The binder covers a mostly helical surface of an HTH hxlR-type domain-containing protein from Sulfolobaceae, where nonpolar side chains lie among polar and charged ones. All structures and binding outcomes described here are computed rather than measured.

Target sequence: MSSKCCIKDEDLCMAYSSRLFELIAKKYTYAILIILDKYGRLRFNELQRKMSGITQKALSTRLKELEELKLVKREVEQEPLRVYYSLTTEGRAVKNAIQILISVINLIDNEHKDTFLC

Starting minibinder, 91 residues long: SDAEQRRRLATLLRNLYGTQEILKAPMKSKNREVRETATRLFNAIGRYIAKYEGAAGGPPAAIIAAGHDRELVEAVARLQVEYIMALMRAQ

Predicted starting complex, target first:
């Protein structure tokens, strides 16, 4: 049982806690998934350039978390040495689930305010 | 506005159809849990598409009402989670 759970009811906390949900809720996660789905595989700097205002540290941390949950894969090529990031099957499934949820919300929300990722 | 709402519906439908296309391969997975959850999700998305396409020619209220069909929304959401969890367990 995690001492980091913010819900005091431990049975409720255990029933609804998820490393995946915690990662999905973090800033930049969805934007990274969308960008990798659109462009295929990208190097770190290419990915960073497609995102407004993300620091190298924030991107590196988020990519590590995504790799740990197997939503993103990191591949190394030689000649020259290059590291690429791309979505896994699991990562695309998570991206599609979030995308459908957002699309439904935007469809039924009568207050038309554009929101943006990040 | 009616035009913006119809654009958002088109985006939703494109995403639903795109998800069904991606599910075709895991529907043939050797892993039973992945195969079964992918199949159930594919079918639930099909019902959801039919609901929205049936509303597409109607007034904006019909489109909004389709989006509030709790049974269909909850079924797709639940099955997306089940499929993702099946993928994670199959790793």
């Amino acid at each position: 049982m995690s001492s980091k759970c913010c819900i005091k009811d431990e049975d409720l906390c255990m029933a609804y806690s998820s490393r995946l949900f915690e990662l999905i809720a973090k800033k930049y996660t969805y934007a990274i998934l969308i960008i990798l789905d659109k462009y295929g595989r990208l190097r770190f700097n290419e990915l960073q350039r497609k995102m407004s205002g993300i620091t190298q540290k924030a991107l590196s941390t988020r990519l590590k978390e995504l790799e740990e949950l197997k939503l993103v894969k990191r591949e190394v090529e030689q000649e020259p040495l290059r590291v690429y990031y791309s979505l896994t099957t699991e990562g695309r499934a998570v991206k599609n689930a979030i995308q459908i949820l957002i699309s439904v919300i935007n469809l039924i929300d009568n207050e038309h305010k554009d929101t943006f990722l990040c | 506005s009616d035009a913006e709402q119809r654009r958002r519906l088109a985006t939703l439908l494109r995403n639903l159809y795109g998800t069904q296309e991606i599910l075709k391969a895991p529907m043939k997975s050797k892993n039973r849990e992945v195969r079964e959850t992918a199949t159930r999700l594919f079918n639930a998305i099909g019902r959801y598409i039919a609901k929205y396409e049936g509303a597409a020619g109607g007034p904006p209220a019909a489109i909004i009402a389709a989006g509030h069909d709790r049974e269909l929304v909850e079924a797709v959401a639940r099955l997306q989670v089940e499929y993702i969890m099946a993928l994670m367990r199959a790793q």

Binder helix 1 runs along the target from Arg92 to Leu107. Helices 2 and 3 meet target Val104, Leu107 and Ile108, while helix 4 covers the stretch from target Thr89 to Ala97. Each mutant carries edits to the binder and is compared with the baseline, the best design so far.

Changing Gly67 to Phe and Leu87 to His makes predicted binding weaker. In the baseline, Gly67 on helix 3 grazes target Val104 and Ile108, and Leu87 on helix 4 rests against target Thr89 and Glu90. The mutant cannot be placed reliably, so crowding by Phe and poorer packing by polar His are only possibilities.

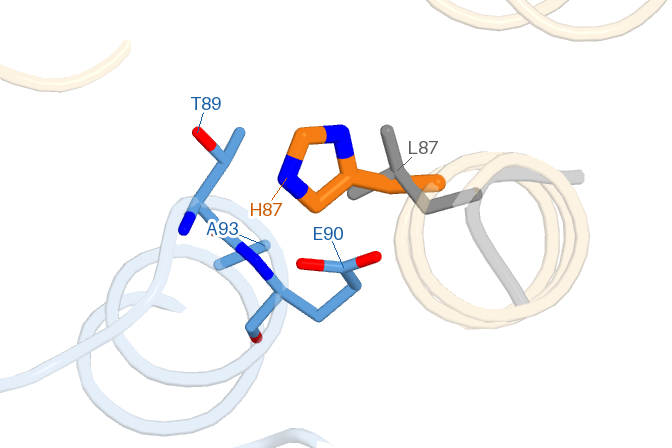
Leu87 to His, laid onto the baseline pose near target Thr89, Glu90 and Ala93, with the old side chain gray, the new one orange and target residues blue. Here and below, any dashes link polar atoms that lie close in one sampled model; the text counts only contacts that most of the models share.

In predicted binding, Ile84 to Leu with Met88 to Trp is a step backward. On helix 4, Ile84 sits against target Ala93 and Val94, while Met88 brushes target Leu20, Leu69, Leu71 and Glu90. The new contacts are uncertain, but either altered branching or the large indole ring could spoil the fit.

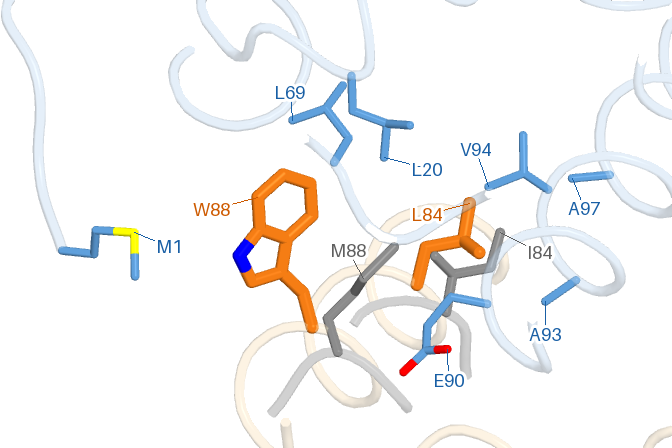
Ile84 to Leu and Met88 to Trp, with target Leu20, Glu90, Ala93 and Val94.

With Glu4 to Met and Tyr48 to Phe, computed binding holds. Position 4 on helix 1 makes no lasting target contact in either form. On helix 2, Phe48 meets target Val104 as Tyr did, suggesting that the hydroxyl is dispensable. A tie leaves the baseline unchanged.

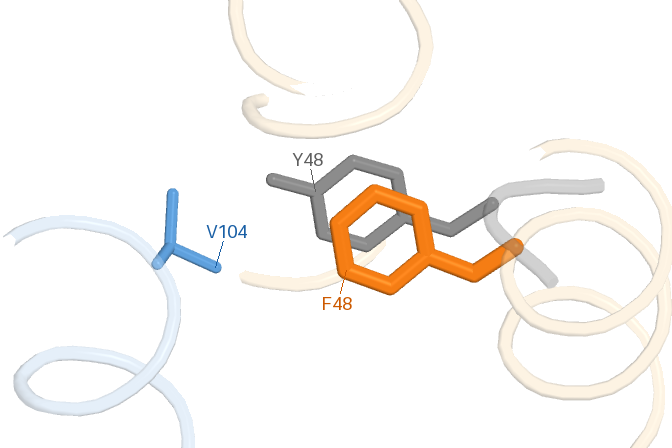
Tyr48 to Phe beside target Val104.

Against the baseline, Gln80 to His with Ile84 to Tyr likely loses on modelled binding. The original helix 4 residues cover target Ala97, Ala93 and Val94, and the mutant has no dependable placement. Small alanines let helices approach closely, so there may be too little room for rings.

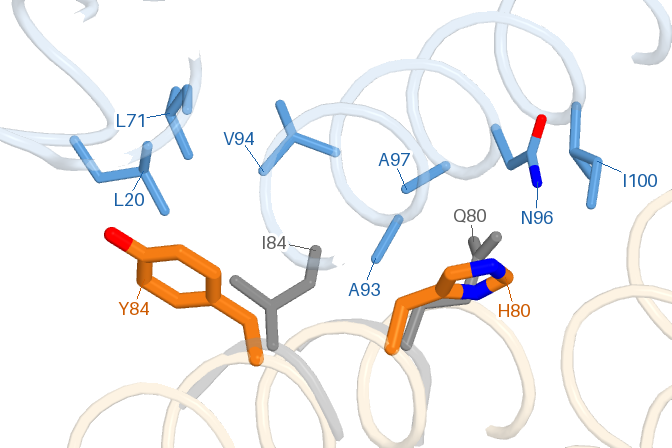
Gln80 to His and Ile84 to Tyr, laid onto the baseline pose near target Ala93, Val94 and Ala97.

The mutant containing Arg8 to Ala is predicted to bind about as tightly as the baseline. Arg8 on helix 1 hydrogen-bonds to the backbone of target Asn106 and lies against that residue and target Leu107. Ala keeps only the Leu107 contact, and binder Tyr48 and Ile63 also lose their packing. The contacts do not explain why these losses cost so little. Arg8 stays.

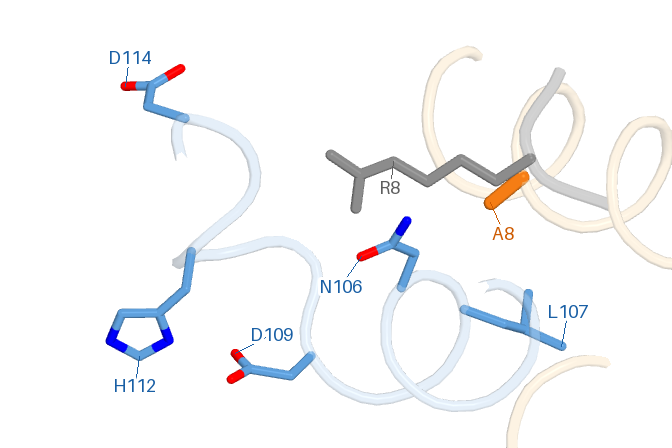
Arg8 to Ala near target Asn106 and Leu107.

Changing His68 to Ile and Gln91 to Trp weakens computed binding. His68 on helix 3 touches target Ile108, and Gln91, at the binder's tail, touches target Lys70. Both edits replace polar side chains with hydrophobic ones, but without a trustworthy model of the complex, the cause remains open.

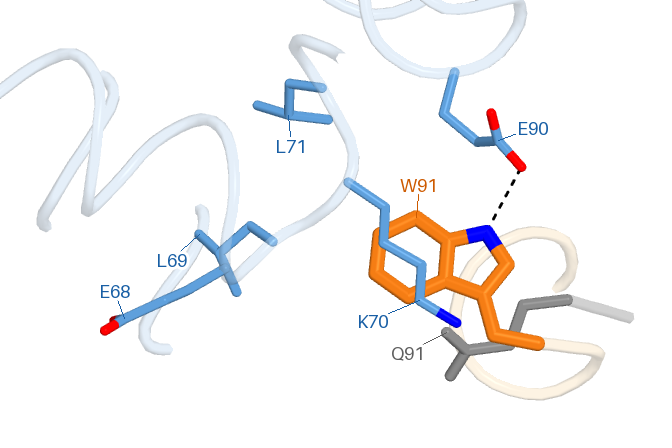
Gln91 to Trp near target Lys70 and Glu90.

Met88 to His is a setback for predicted binding. The flexible Met lightly touches three target leucines and target Glu90. Although the mutant's arrangement is unresolved, a rigid, polar ring plausibly suits this largely greasy patch less well. The earlier mutant with Trp here also fits a preference for flexibility.

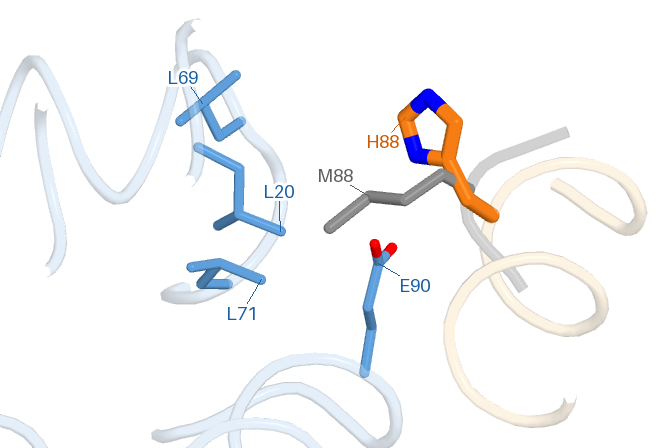
Met88 to His among target Leu20, Leu69, Leu71 and Glu90.

Ile64 to Tyr with Leu87 to Phe is expected to lose to the baseline on binding. Ile64 on helix 3 skims target Leu107, Ile108 and Asn110, while Leu87 lies on target Thr89 and Glu90. No reliable bound structure emerges, and either aromatic ring might be too bulky.

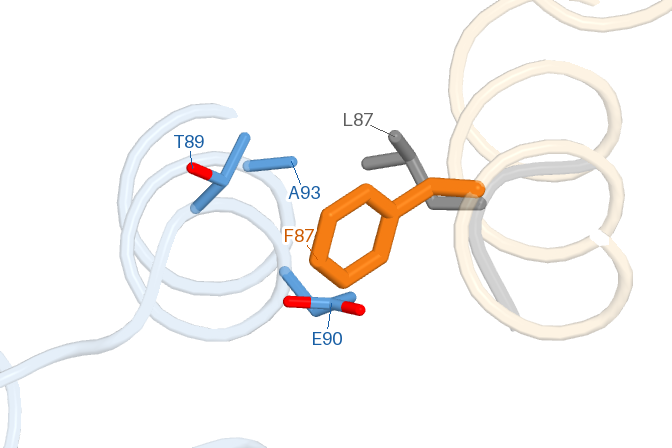
Leu87 to Phe, laid onto the baseline pose near target Thr89, Glu90 and Ala93.

The mutant carrying Glu4 to Leu binds with essentially unchanged predicted strength. Leu reaches target His112, where Glu had no stable partner, but binder Tyr48 loses contact with target Val104. These changes may cancel, or both may matter little. The edit is not kept.

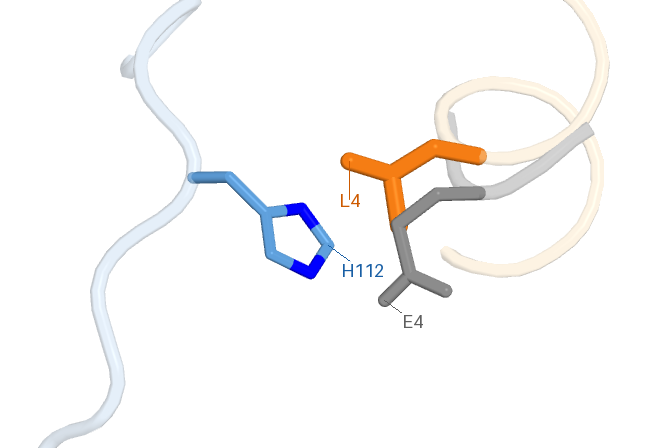
Glu4 to Leu beside target His112.

Together, Leu9 to Glu and Thr11 to Tyr make modelled binding weaker. On helix 1, Leu9 leans on target Leu107, and Thr11 just reaches target Ser103. The mutant's contacts cannot be assigned with confidence. A charge beside leucine could be costly, as could a large ring in place of Thr. The starting design remains the baseline.

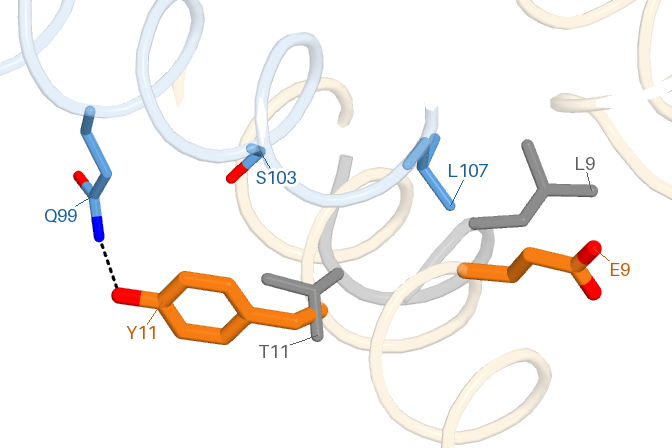
Leu9 to Glu and Thr11 to Tyr, with target Gln99, Ser103 and Leu107.

In predicted binding, Gln5 to Val with His68 to Gly is an improvement. Val5 on helix 1 grazes target Leu107 as Gln did, while Gly68 gives up steady packing against target Ile108. Val may suit its nonpolar neighbor better, or removing His may ease crowding, but the contacts offer no clear explanation. Both edits enter the baseline.

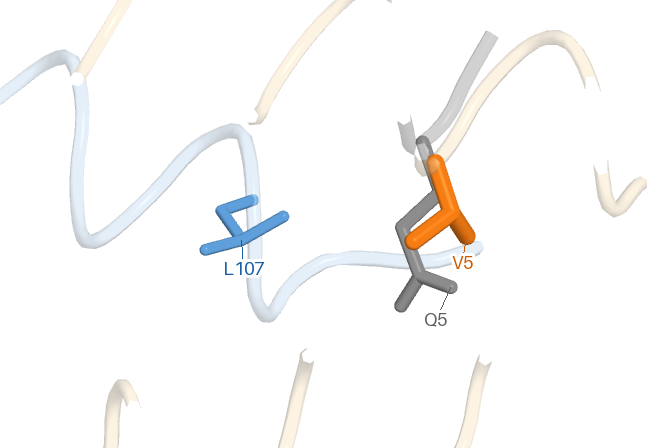
Gln5 to Val beside target Leu107.

For Ile22 to Asp, computed binding improves greatly. This helix 1 position lies against target Arg92 before and after, but Asp adds a hydrogen bond to target Asn96, which binder Thr19 now touches too. A carboxylate probably suits this polar spot better than a hydrocarbon, since it accepts hydrogen bonds and complements the nearby positive charge. The edit is carried forward.

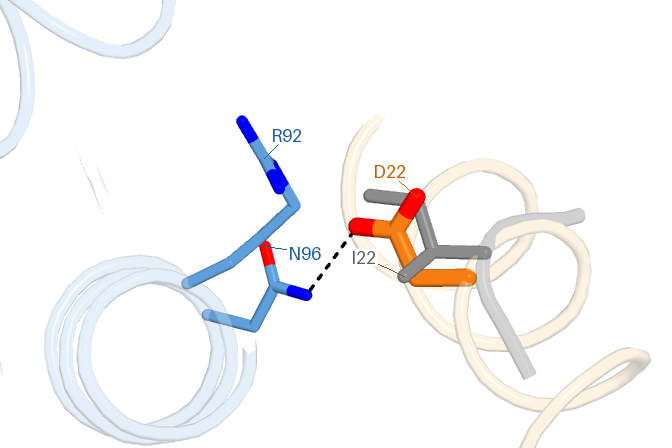
Ile22 to Asp with target Arg92 and Asn96.

Against this baseline, Arg8 to Lys with Gly68 to Ala likely ties on predicted binding. Lys keeps the backbone hydrogen bond to target Asn106 and trades one with target Asp109 for one with target Asn110. Ala68, like Gly in this baseline, only brushes target Ile108. Binder Glu4 gains a salt bridge to target Lys113, with no evident net benefit. Neither edit is kept.

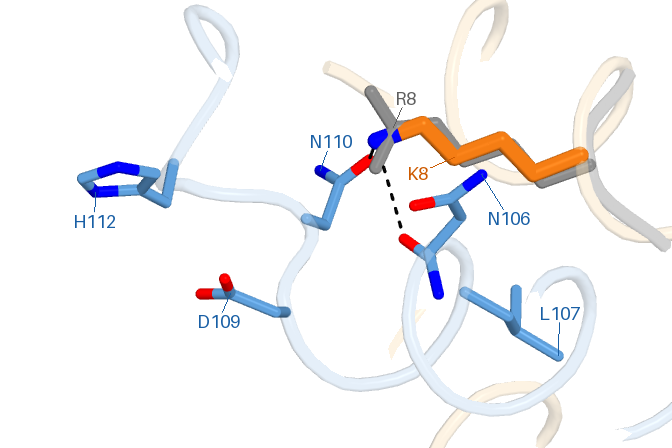
Arg8 to Lys near target Asn106, Asp109 and Asn110.

The mutant containing Tyr83 to Trp and Ile84 to Val is predicted to bind more loosely. Both helix 4 positions still meet target Ala93, and Val84 still reaches target Val94. With the partners unchanged, the cause may be the quality of fit, since Trp is larger than Tyr and Val is a carbon short of Ile.

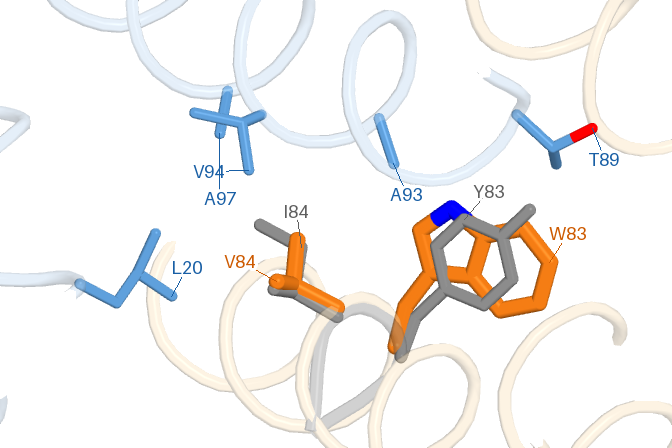
Tyr83 to Trp and Ile84 to Val near target Ala93 and Val94.

Changing Leu9 to Tyr and Leu87 to His makes predicted binding far weaker. Position 9 still skims target Leu107 and position 87 still meets target Thr89 and Glu90, though binder Tyr48 loses its contact with target Val104. Both mutants with His87 fare worse, which hints that Leu fits better, but neither isolates that edit. The baseline stands.

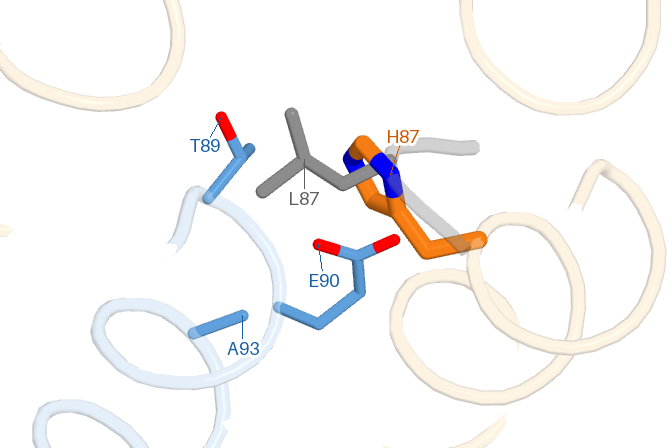
Leu87 to His with target Thr89, Glu90 and Ala93.

Tyr17 to Lys with Tyr52 to Leu is a step forward in modelled binding. Position 17 on helix 1 has no persistent target contact either way, and Leu52 on helix 2 touches target Leu107 more lightly than Tyr did. The contacts do not account for the gain, which might arise within the binder's own fold. Both edits are kept.

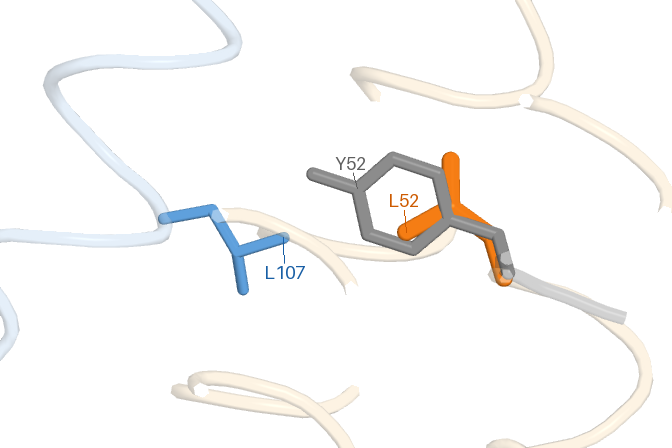
Tyr52 to Leu beside target Leu107.

The best design of the series combines Gln5 to Val, Tyr17 to Lys, Ile22 to Asp, Tyr52 to Leu and His68 to Gly. Its predicted binding is far better than that of the start, and its interface is modelled with confidence.

Final sequence: SDAEVRRRLATLLRNLKGTQEDLKAPMKSKNREVRETATRLFNAIGRYIAKLEGAAGGPPAAIIAAGGDRELVEAVARLQVEYIMALMRAQ

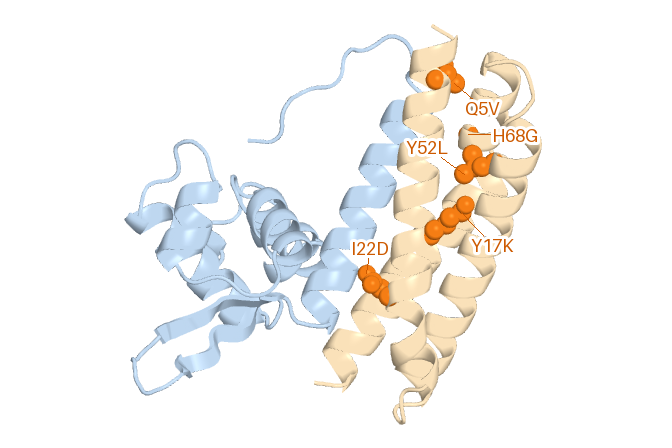
The whole final complex, with the target pale blue, the binder pale orange and side chains that differ from the start as orange spheres.

For this target, the predictions favor a hydrophobic center with polar partners around it. Binder Leu12, Leu16, Tyr48, Ile63, Ile64 and Val73 cover target Ile100, Val104, Leu107 and Ile108. The clearest single preference is for Asp at binder position 22, beside target Arg92 and Asn96. Binder Arg8, Asn15 and Gln91 supply further hydrogen bonds, although position 8 tolerates substitution, as does position 4. Val5 with Gly68, and Lys17 with Leu52, are supported only as pairs.

On binder helix 4, the predictions favor keeping Gln80, Tyr83 and the nonaromatic, hydrophobic Ile84, Leu87 and Met88. They argue against introducing rings or extra bulk along this face, since every mutant that does so fares worse, though only Met88 to His is tested alone.